# Substitutions in a nanobody designed against a bacterial peptidase

Target, a bacterial peptidase: MIQSFQHKGLRLFFENEDTAKLPAAHTNRIRNILTRLEFAKSLEDIGTPGSRLHSLSGKLKGFYAVNVSGNWRIIFRFEHGNAYDVDYLDYH

Starting nanobody (VHH), numbered sequentially along the chain: QLQLVESGGGLVQAGGSMRLSCAASRNTFLNVMGWHRQAPGKQRELVAKISTSRTFYADSVKGRFTISRDNTKNTVYLQMNSLKVEDTAVYYCAAFTLLDLRWYWGQGTQVTVSS

Predicted structure:
């Protein structure tokens, strides 16, 4: 279950179905990723072959990332079936 | 066709308690049920949600509100204790299904907390 967001646009989209702060081309992919985060019991439930689920290092140590489109990622912490600090960013 | 019907709203004095109920019109599996609220002139906010094994509470209601679910009746409850004037809002029942990948919303019930 998603417990917190870093990105306000993701929060408004997930909680209120408000797409105003997200790119229209990404909303379906973002919805599918957020739905997986909401119902995941383990990391295995989040990853799909095209999502490239992986752990991050450095300043983002403790986060996982999944691909949205191009360089855009959803990142999150995941502990005991809960997702925290869900964010949406462009990764270079 | 899925309809959510809220009940239990009304007027209550500050420090009081109130229980909201919400029933689904069909016996369908609802993956998440929850409560949102909207105060006049404010954006609708998530108050609490419950799945089969997880709960969430907004910081503003932690320790005062308790969400519960009767899985056999597709009914969700919100027990609201130690109510404050700031809790005054229209409370909306919400439910999410994996079958449709969408939220369903109730009509809302008014909760008014007087000082």
């Amino acid at each position: 279950m998603i417990q917190s967001f870093q990105h306000k646009g993701l929060r408004l989209f997930f909680e209120n179905e408000d797409t105003a702060k997200l790119p229209a081309a990404h909303t379906n992919r973002i919805r599918n990723i957020l739905t997986r985060l909401e119902f995941a019991k383990s990391l295995e439930d989040i990853g799909t072959p095209g999502s490239r689920l992986h752990s991050l290092s450095g300043k983002l140590k403790g986060f996982y990332a999944v691909n949205v489109s191009g360089n855009w990622r959803i990142i999150f912490r995941f502990e005991h079936g809960n997702a925290y600090d869900v964010d949406y960013l462009d990764y270079h | 066709q899925l309809q959510l019907v809220e009940s239990g709203g009304g007027l209550v004095q500050a420090g009081g308690s109130m229980r909201l109920s919400c029933a689904a019109s069909r016996n369908t599996f609802l993956n998440v049920m929850g409560w949102h609220r909207q105060a006049p002139g404010k954006q609708r906010e998530l108050v609490a949600k419950i799945s089969t094994s997880r709960t969430f509470y907004a910081d503003s209601v932690k320790g005062r509100f308790t969400i519960s679910r009767d899985n056999t009746k597709n009914t969700v409850y919100l027990q609201m204790n130690s109510l404050k004037v700031e809790d005054t809002a229209v409370y909306y029942c919400a439910a999410f299904t994996l079958l449709d990948l969408r939220w369903y919303w109730g009509q809302g019930t008014q909760v008014t907390v007087s000082s």

All structures and binding outcomes here were predicted by computer, not measured.

## R54I and L101F

With R54I and L101F in the binder, predicted binding was much weaker than for the starting design, which remained the running best. In CDR2, R54 had rested against target M1 and G81 and hydrogen-bonded to the backbone of target H80, while L101 in CDR3 had only grazed the target. Isoleucine cannot form that side-chain bond, a possible cause, but the variant had no reliable pose to inspect.

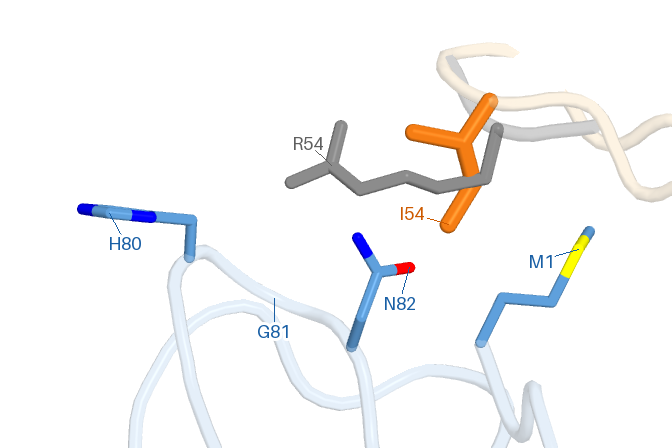
R54I beside target M1, H80, G81 and N82, with the old side chain gray, the new one orange and target residues blue. Here and below, any dashes link polar atoms that lie close in one sampled model; only those that persist from model to model count as bonds in the text.

## N31H, V32D, S51V and R54Y

Combining N31H, V32D, S51V and R54Y sent computed binding sharply down, and the binder could not be placed with confidence. Its CDR1 residues N31 and V32 had both lain against target F39. An aspartate beside that aromatic ring would probably be costly to bury, although losing R54 or making either other change could also have contributed.

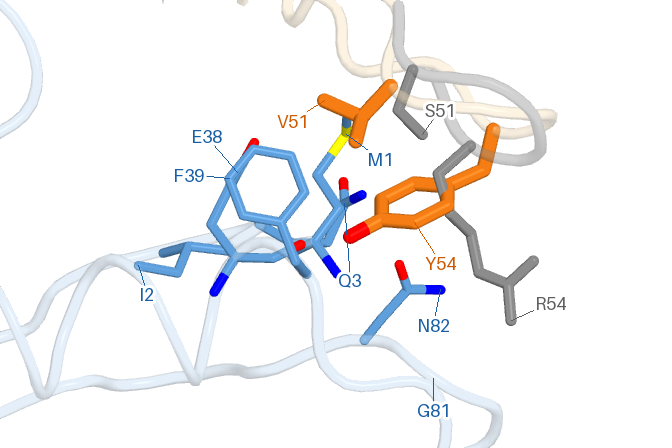
R54Y and S51V overlaid on the earlier pose, with target M1, I2, Q3, E38, F39, G81 and N82.

## S51V and L98G

The modelled interaction became far weaker with S51V and L98G, and no dependable pose emerged. Binder S51 had scarcely reached target M1, whereas binder L98 had packed against target F39. Glycine removes that nonpolar side chain and makes a loop more flexible, either of which might have hurt CDR3.

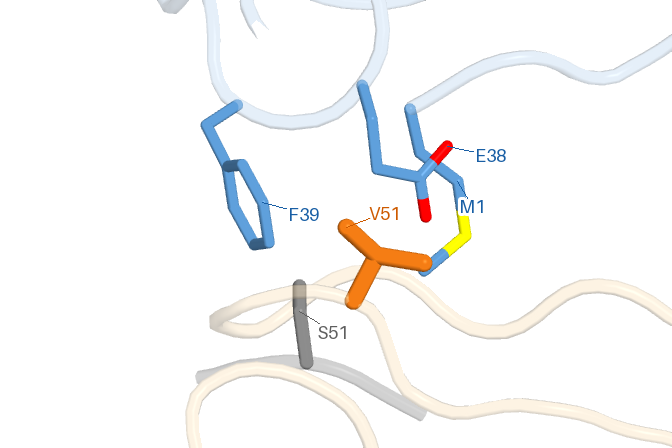
S51V superimposed on the earlier pose, near target M1, E38 and F39.

## V32F, K49Y, L101Q and W103R

Together, V32F, K49Y, L101Q and W103R were predicted to diminish binding greatly. Binder K49 had packed against target M1, hydrogen-bonded to the I2 backbone and formed a salt bridge with E38. Binder W103 had bonded to the backbone of target F14 and leaned on E17. Both sets of contacts were at risk, but the uncertain pose left the cause unresolved.

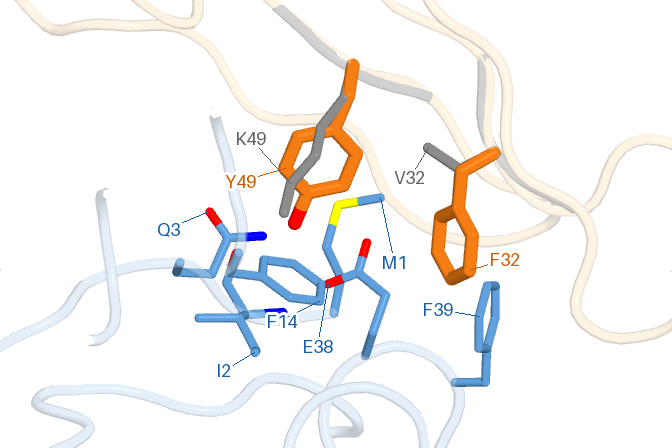
K49Y and V32F laid onto the earlier pose, among target M1, I2, Q3, F14, E38 and F39.

## K49G and F56Y

Computed binding went down with K49G and F56Y, and the variant lacked a trustworthy pose. Tyrosine preserved the ring that binder F56 had set against target Q3, whereas glycine could supply none of the lysine's side-chain contacts. K49G was therefore the likelier cause.

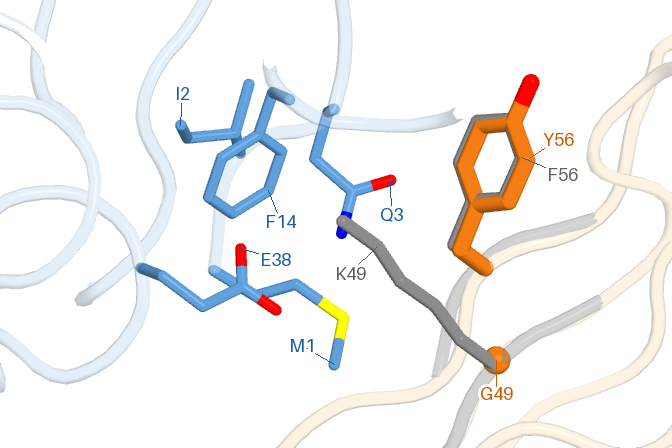
F56Y and K49G overlaid on the earlier pose, with target M1, I2, Q3, F14 and E38.

## N31G and F96Y

With N31G and F96Y, predicted binding was stronger, and this variant became the running best. In CDR3, Y96 kept the phenylalanine's packing against target T35 and F39, reached target F14 and added a hydrogen bond to T35. Tyrosine plausibly suited this patch by offering a ring to the aromatic residues and a hydroxyl to the threonine, though its effect was not isolated.

Binder G31 only brushed target F39. Elsewhere, binder V32 gained contact with target M1, and framework R44 lost a hydrogen bond to target N16.

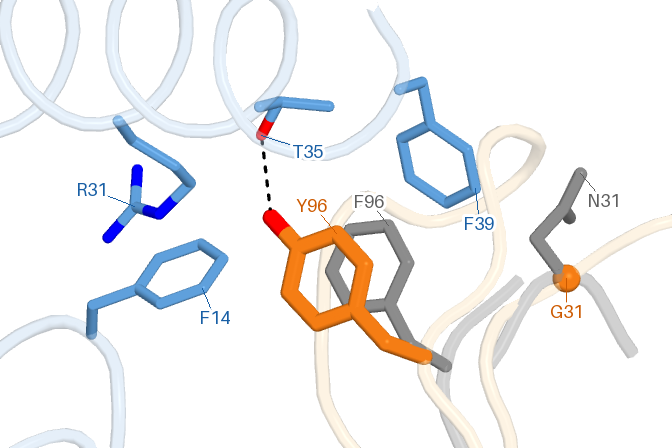
F96Y and N31G with target F14, R31, T35 and F39.

## V32M and T52D

Adding V32M and T52D strengthened the modelled interaction, and both were carried forward. Binder V32 had touched target M1, E38 and F39; M32 exchanged the M1 contact for F14. Methionine's longer, flexible side chain may have fitted better against the target's phenylalanines. Binder D52 only skimmed target K41, so any charge attraction was tentative.

Binder R44 also recovered its bond to target N16 and binder R54 bonded to the target F39 backbone, while binder L101 lost packing against target T35.

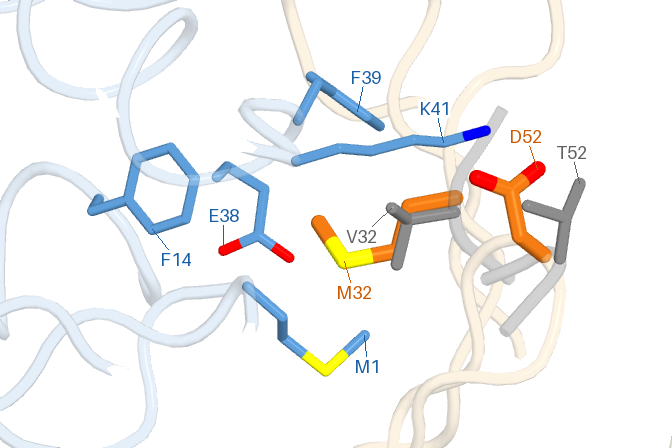
V32M and T52D with target M1, F14, E38, F39 and K41.

## K49M and S51F

Predicted binding fell far below the running best with K49M and S51F, and the binder's placement was unreliable. Methionine resembles lysine's hydrocarbon stem but lacks the charged tip that had engaged target I2 and E38, suggesting that shape alone was insufficient. Binder F51 might also have crowded target M1 and F39, which the serine had only grazed.

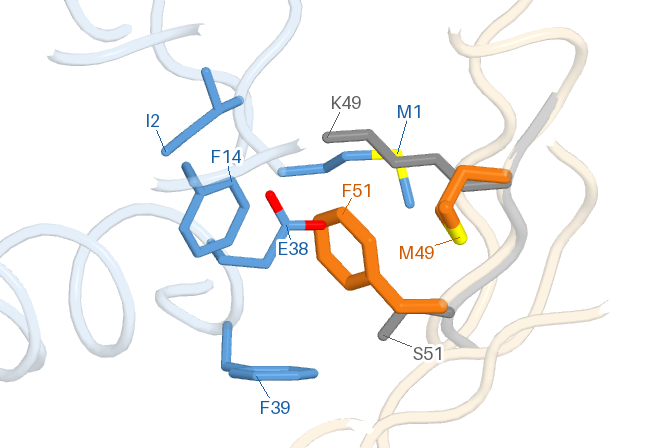
K49M and S51F superimposed on the earlier pose, beside target M1, I2, F14, E38 and F39.

## Y96R and L101N

The pair Y96R and L101N made the modelled interaction much weaker. Local contacts did not explain this well: binder R96 still packed against target F14 and F39 and bonded to T35, and binder N101 touched target R31 and T35. A positive charge may have been unwelcome in this aromatic patch. Other contacts shifted both ways, with binder M32 losing target F14 and binder W103 gaining packing against it.

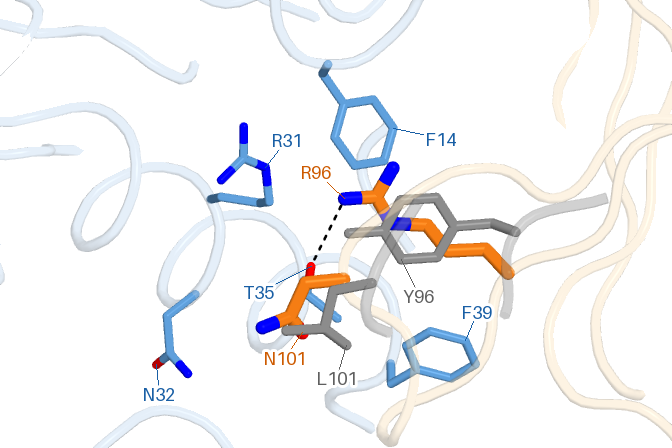
Y96R and L101N with target F14, R31, N32, T35 and F39.

## F29D, L30I, S53D and R54K

Computed binding went up with F29D, L30I, S53D and R54K, and all four entered the running best. Binder positions 29, 30 and 53 had no persistent target contact before or after. K54 gave up the arginine's hydrogen bonds to the backbone of target F39, A40 and G81, and lay against target M1, G81 and N82. Packing against target E17 passed from binder W103 to W105. These changes offered no clear explanation for the gain.

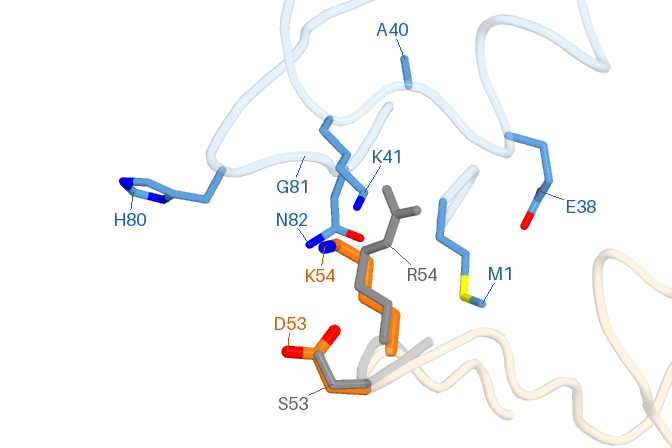
R54K and S53D with target M1, E38, A40, K41, H80, G81 and N82.

## G31M, L101D, R102N and W103H

A variant carrying G31M, L101D, R102N and W103H had much weaker predicted binding. Binder M31 gained packing against target F39, but D101 lost the leucine's contacts with target R31 and T35, and N102 made no lasting contact. Binder H103 bonded to target E17 without keeping the tryptophan's hold on the F14 backbone or E15. Binder M32 and Y96 also lost target F14, so reduced coverage of that residue may have contributed.

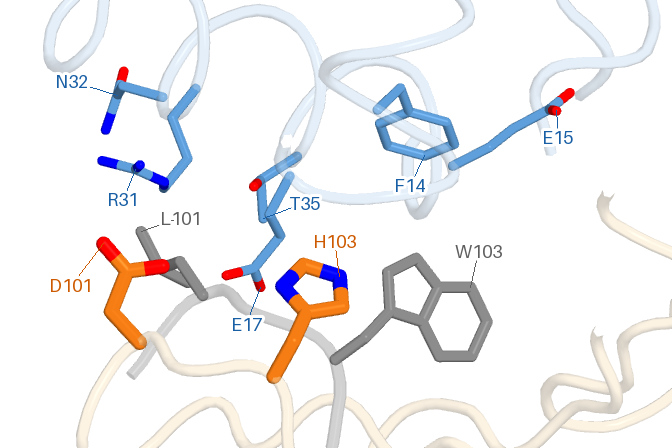
W103H and L101D with target F14, E15, E17, R31, N32 and T35.

## M32I and F56E

Computed binding dropped steeply with M32I and F56E. Binder I32 retained target E38 and F39 but missed F14, as valine had, consistent with branched side chains being too short here. Binder E56 still touched target Q3, yet it replaced a broad aromatic face with a charged group, which could also have been costly.

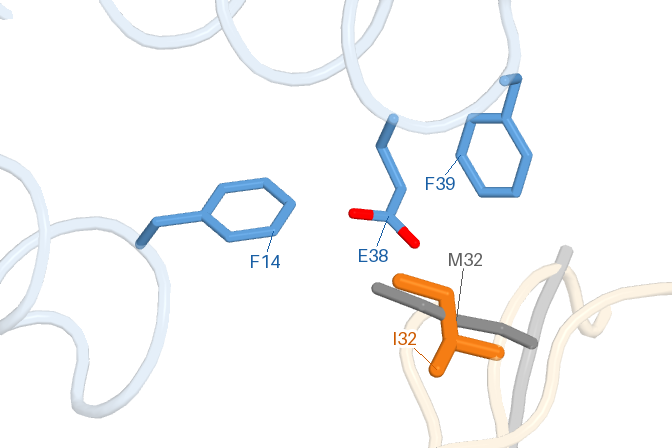
M32I beside target F14, E38 and F39.

## K49L and R102K

K49L with R102K was predicted to diminish binding severely and gave no credible pose. Binder R102 had made only glancing contact with target E17, and lysine preserved its charge. That pointed toward K49L, since leucine, like methionine, cannot form a salt bridge with target E38.

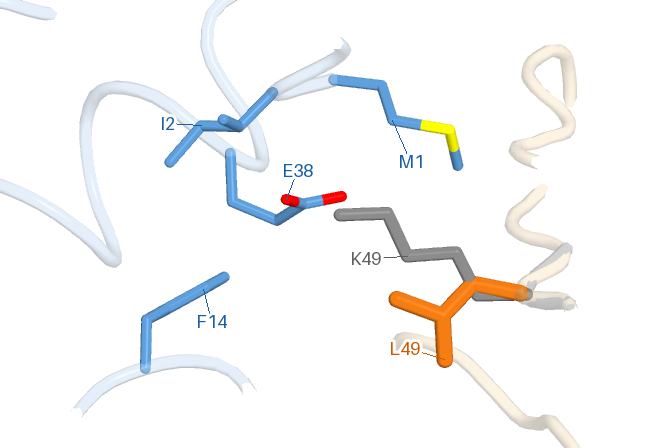
K49L laid onto the earlier pose, with target M1, I2, F14 and E38.

## K49H and W103N

The modelled interaction was far weaker after K49H and W103N, and the pose was uncertain. Histidine is shorter than lysine and mostly uncharged at neutral pH, so it probably served target E38 poorly. Asparagine also lacks the large ring that binder W103 had laid against target E15.

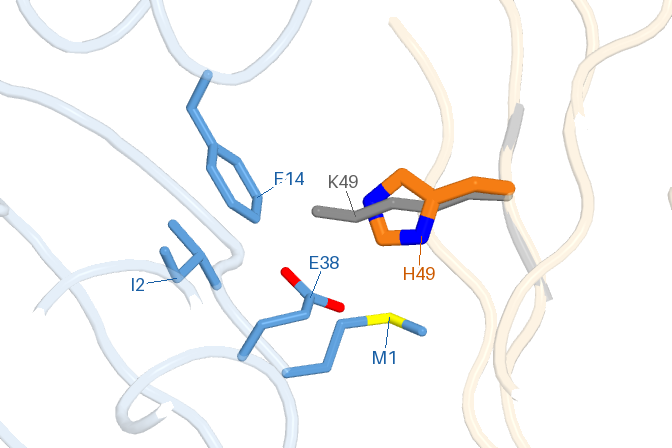
K49H overlaid on the earlier pose, with target M1, I2, F14 and E38.

## I50N and W103M

Predicted binding weakened with I50N and W103M. Binder position 50 stayed at the fringe of target M1. Binder M103 packed against target E17 but lost the E15 contact and the hydrogen bonds to F14 and E17, although binder W105 gained a bond to E17. Binder M32 also lost target F14 and E38. Tryptophan's combination of a flat ring and an NH donor may have been hard to replace.

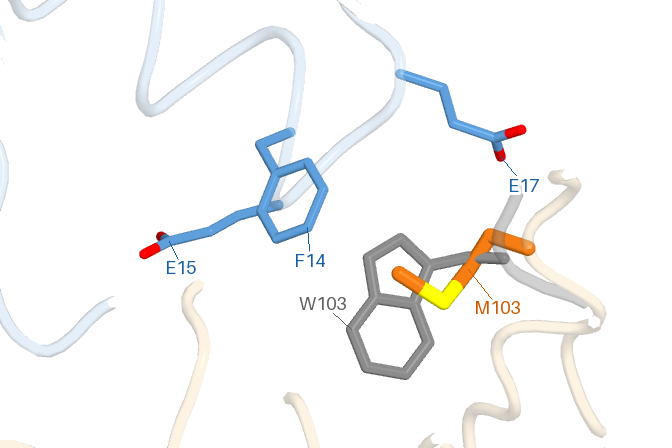
W103M beside target F14, E15 and E17.

## M32I, S51R, D52G and K54R

With M32I, S51R, D52G and K54R, computed binding went down by a large margin. New polar contacts nevertheless appeared: binder R51 bonded to the target E38 backbone, binder R54 bonded to target H80 and N82, and binder R102 formed a salt bridge with target E17. Binder G52 stayed out of contact, and I32 again missed target F14. Polar contacts compete with water, so they may not have repaid the lost packing.

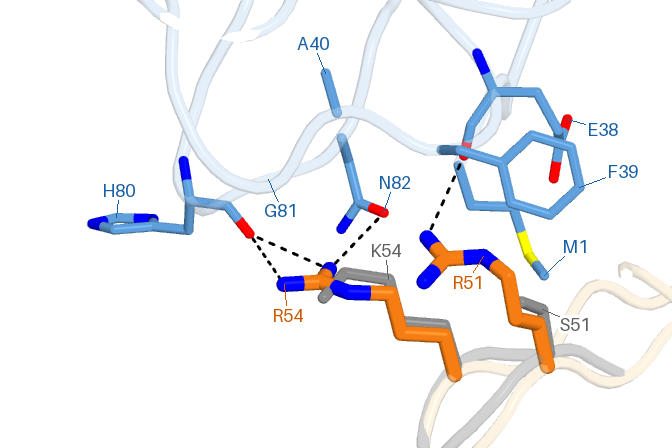
K54R and S51R with target M1, E38, F39, A40, H80, G81 and N82.

## K49M, I50Y, F56V and Y96Q

The substitutions K49M, I50Y, F56V and Y96Q left predicted binding much weaker, with no well-defined pose. They removed the charge facing target E38, the ring against target Q3 and the ring against target F14 and F39. Any of these losses, or the added bulk at binder position 50, could have mattered.

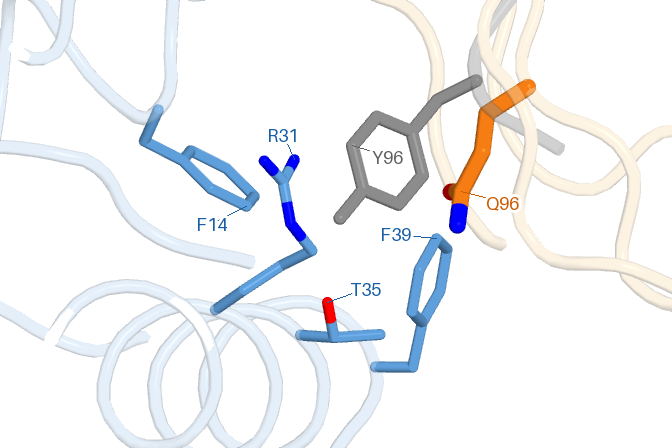
Y96Q superimposed on the earlier pose, with target F14, R31, T35 and F39.

## G31V and K54W

G31V and K54W greatly weakened the modelled interaction, and the complex could not be reliably arranged. Binder K54 had fitted against target M1, G81 and N82. Tryptophan, like isoleucine and tyrosine before it, removed a flexible, positively charged side chain from that site. This suggested a preference, although each came with other substitutions, here a valine near target F39.

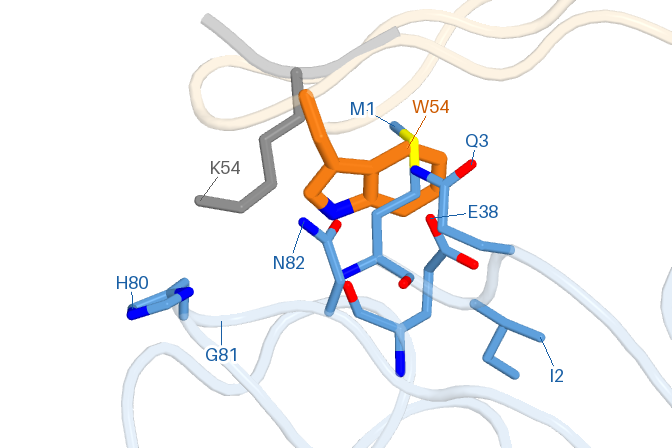
K54W laid onto the earlier pose, among target M1, I2, Q3, E38, H80, G81 and N82.

## The overall best design

The best design carried F29D, L30I, N31G, V32M, T52D, S53D, R54K and F96Y. Its predicted binding was much stronger than that of the starting nanobody, and its interface was modelled with confidence.

Final sequence: QLQLVESGGGLVQAGGSMRLSCAASRNTDIGMMGWHRQAPGKQRELVAKISDDKTFYADSVKGRFTISRDNTKNTVYLQMNSLKVEDTAVYYCAAYTLLDLRWYWGQGTQVTVSS

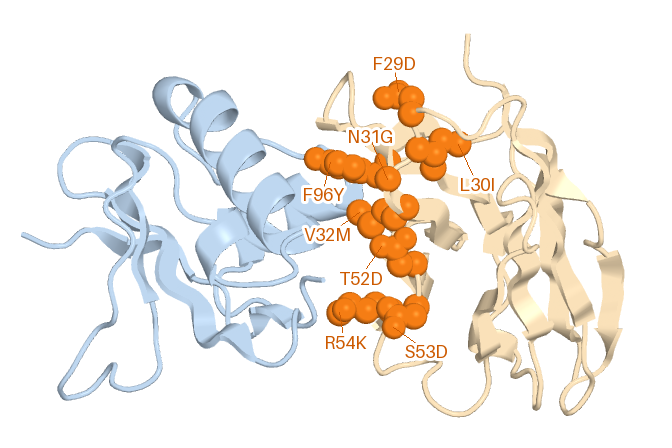
The whole final complex, with the target pale blue, the binder pale orange and side chains that differ from the start as orange spheres.

## What this target wants from a binder

The predictions favored uncharged packing around target F14 and F39: a long, flexible methionine at binder position 32, a leucine at 98, and a tyrosine at 96 that also bonded to target T35. Binder L101 extended this surface to target R31 and T35. At binder position 103 they favored tryptophan, which engaged target F14, E15 and E17. Framework H36, R44, L46 and W105 covered target E15 to E17, and the backbone of binder T55 bonded to target Q3, but these were never varied.

Near the target's N-terminus, the favored binder had an aromatic ring at 56 against target Q3, a flexible positive side chain at 54, and lysine at 49 linking target M1, I2 and E38. Every variant without K49 had weaker predicted binding and an unreliable pose.

Because substitutions always came in groups, these preferences remained inferences. Within that limit, the predictions argued against replacing binder K49 or W103, putting charge at 32 or 96, shortening M32, placing a bulky hydrophobic residue at 54, or trading packing against target F14 for extra polar contacts.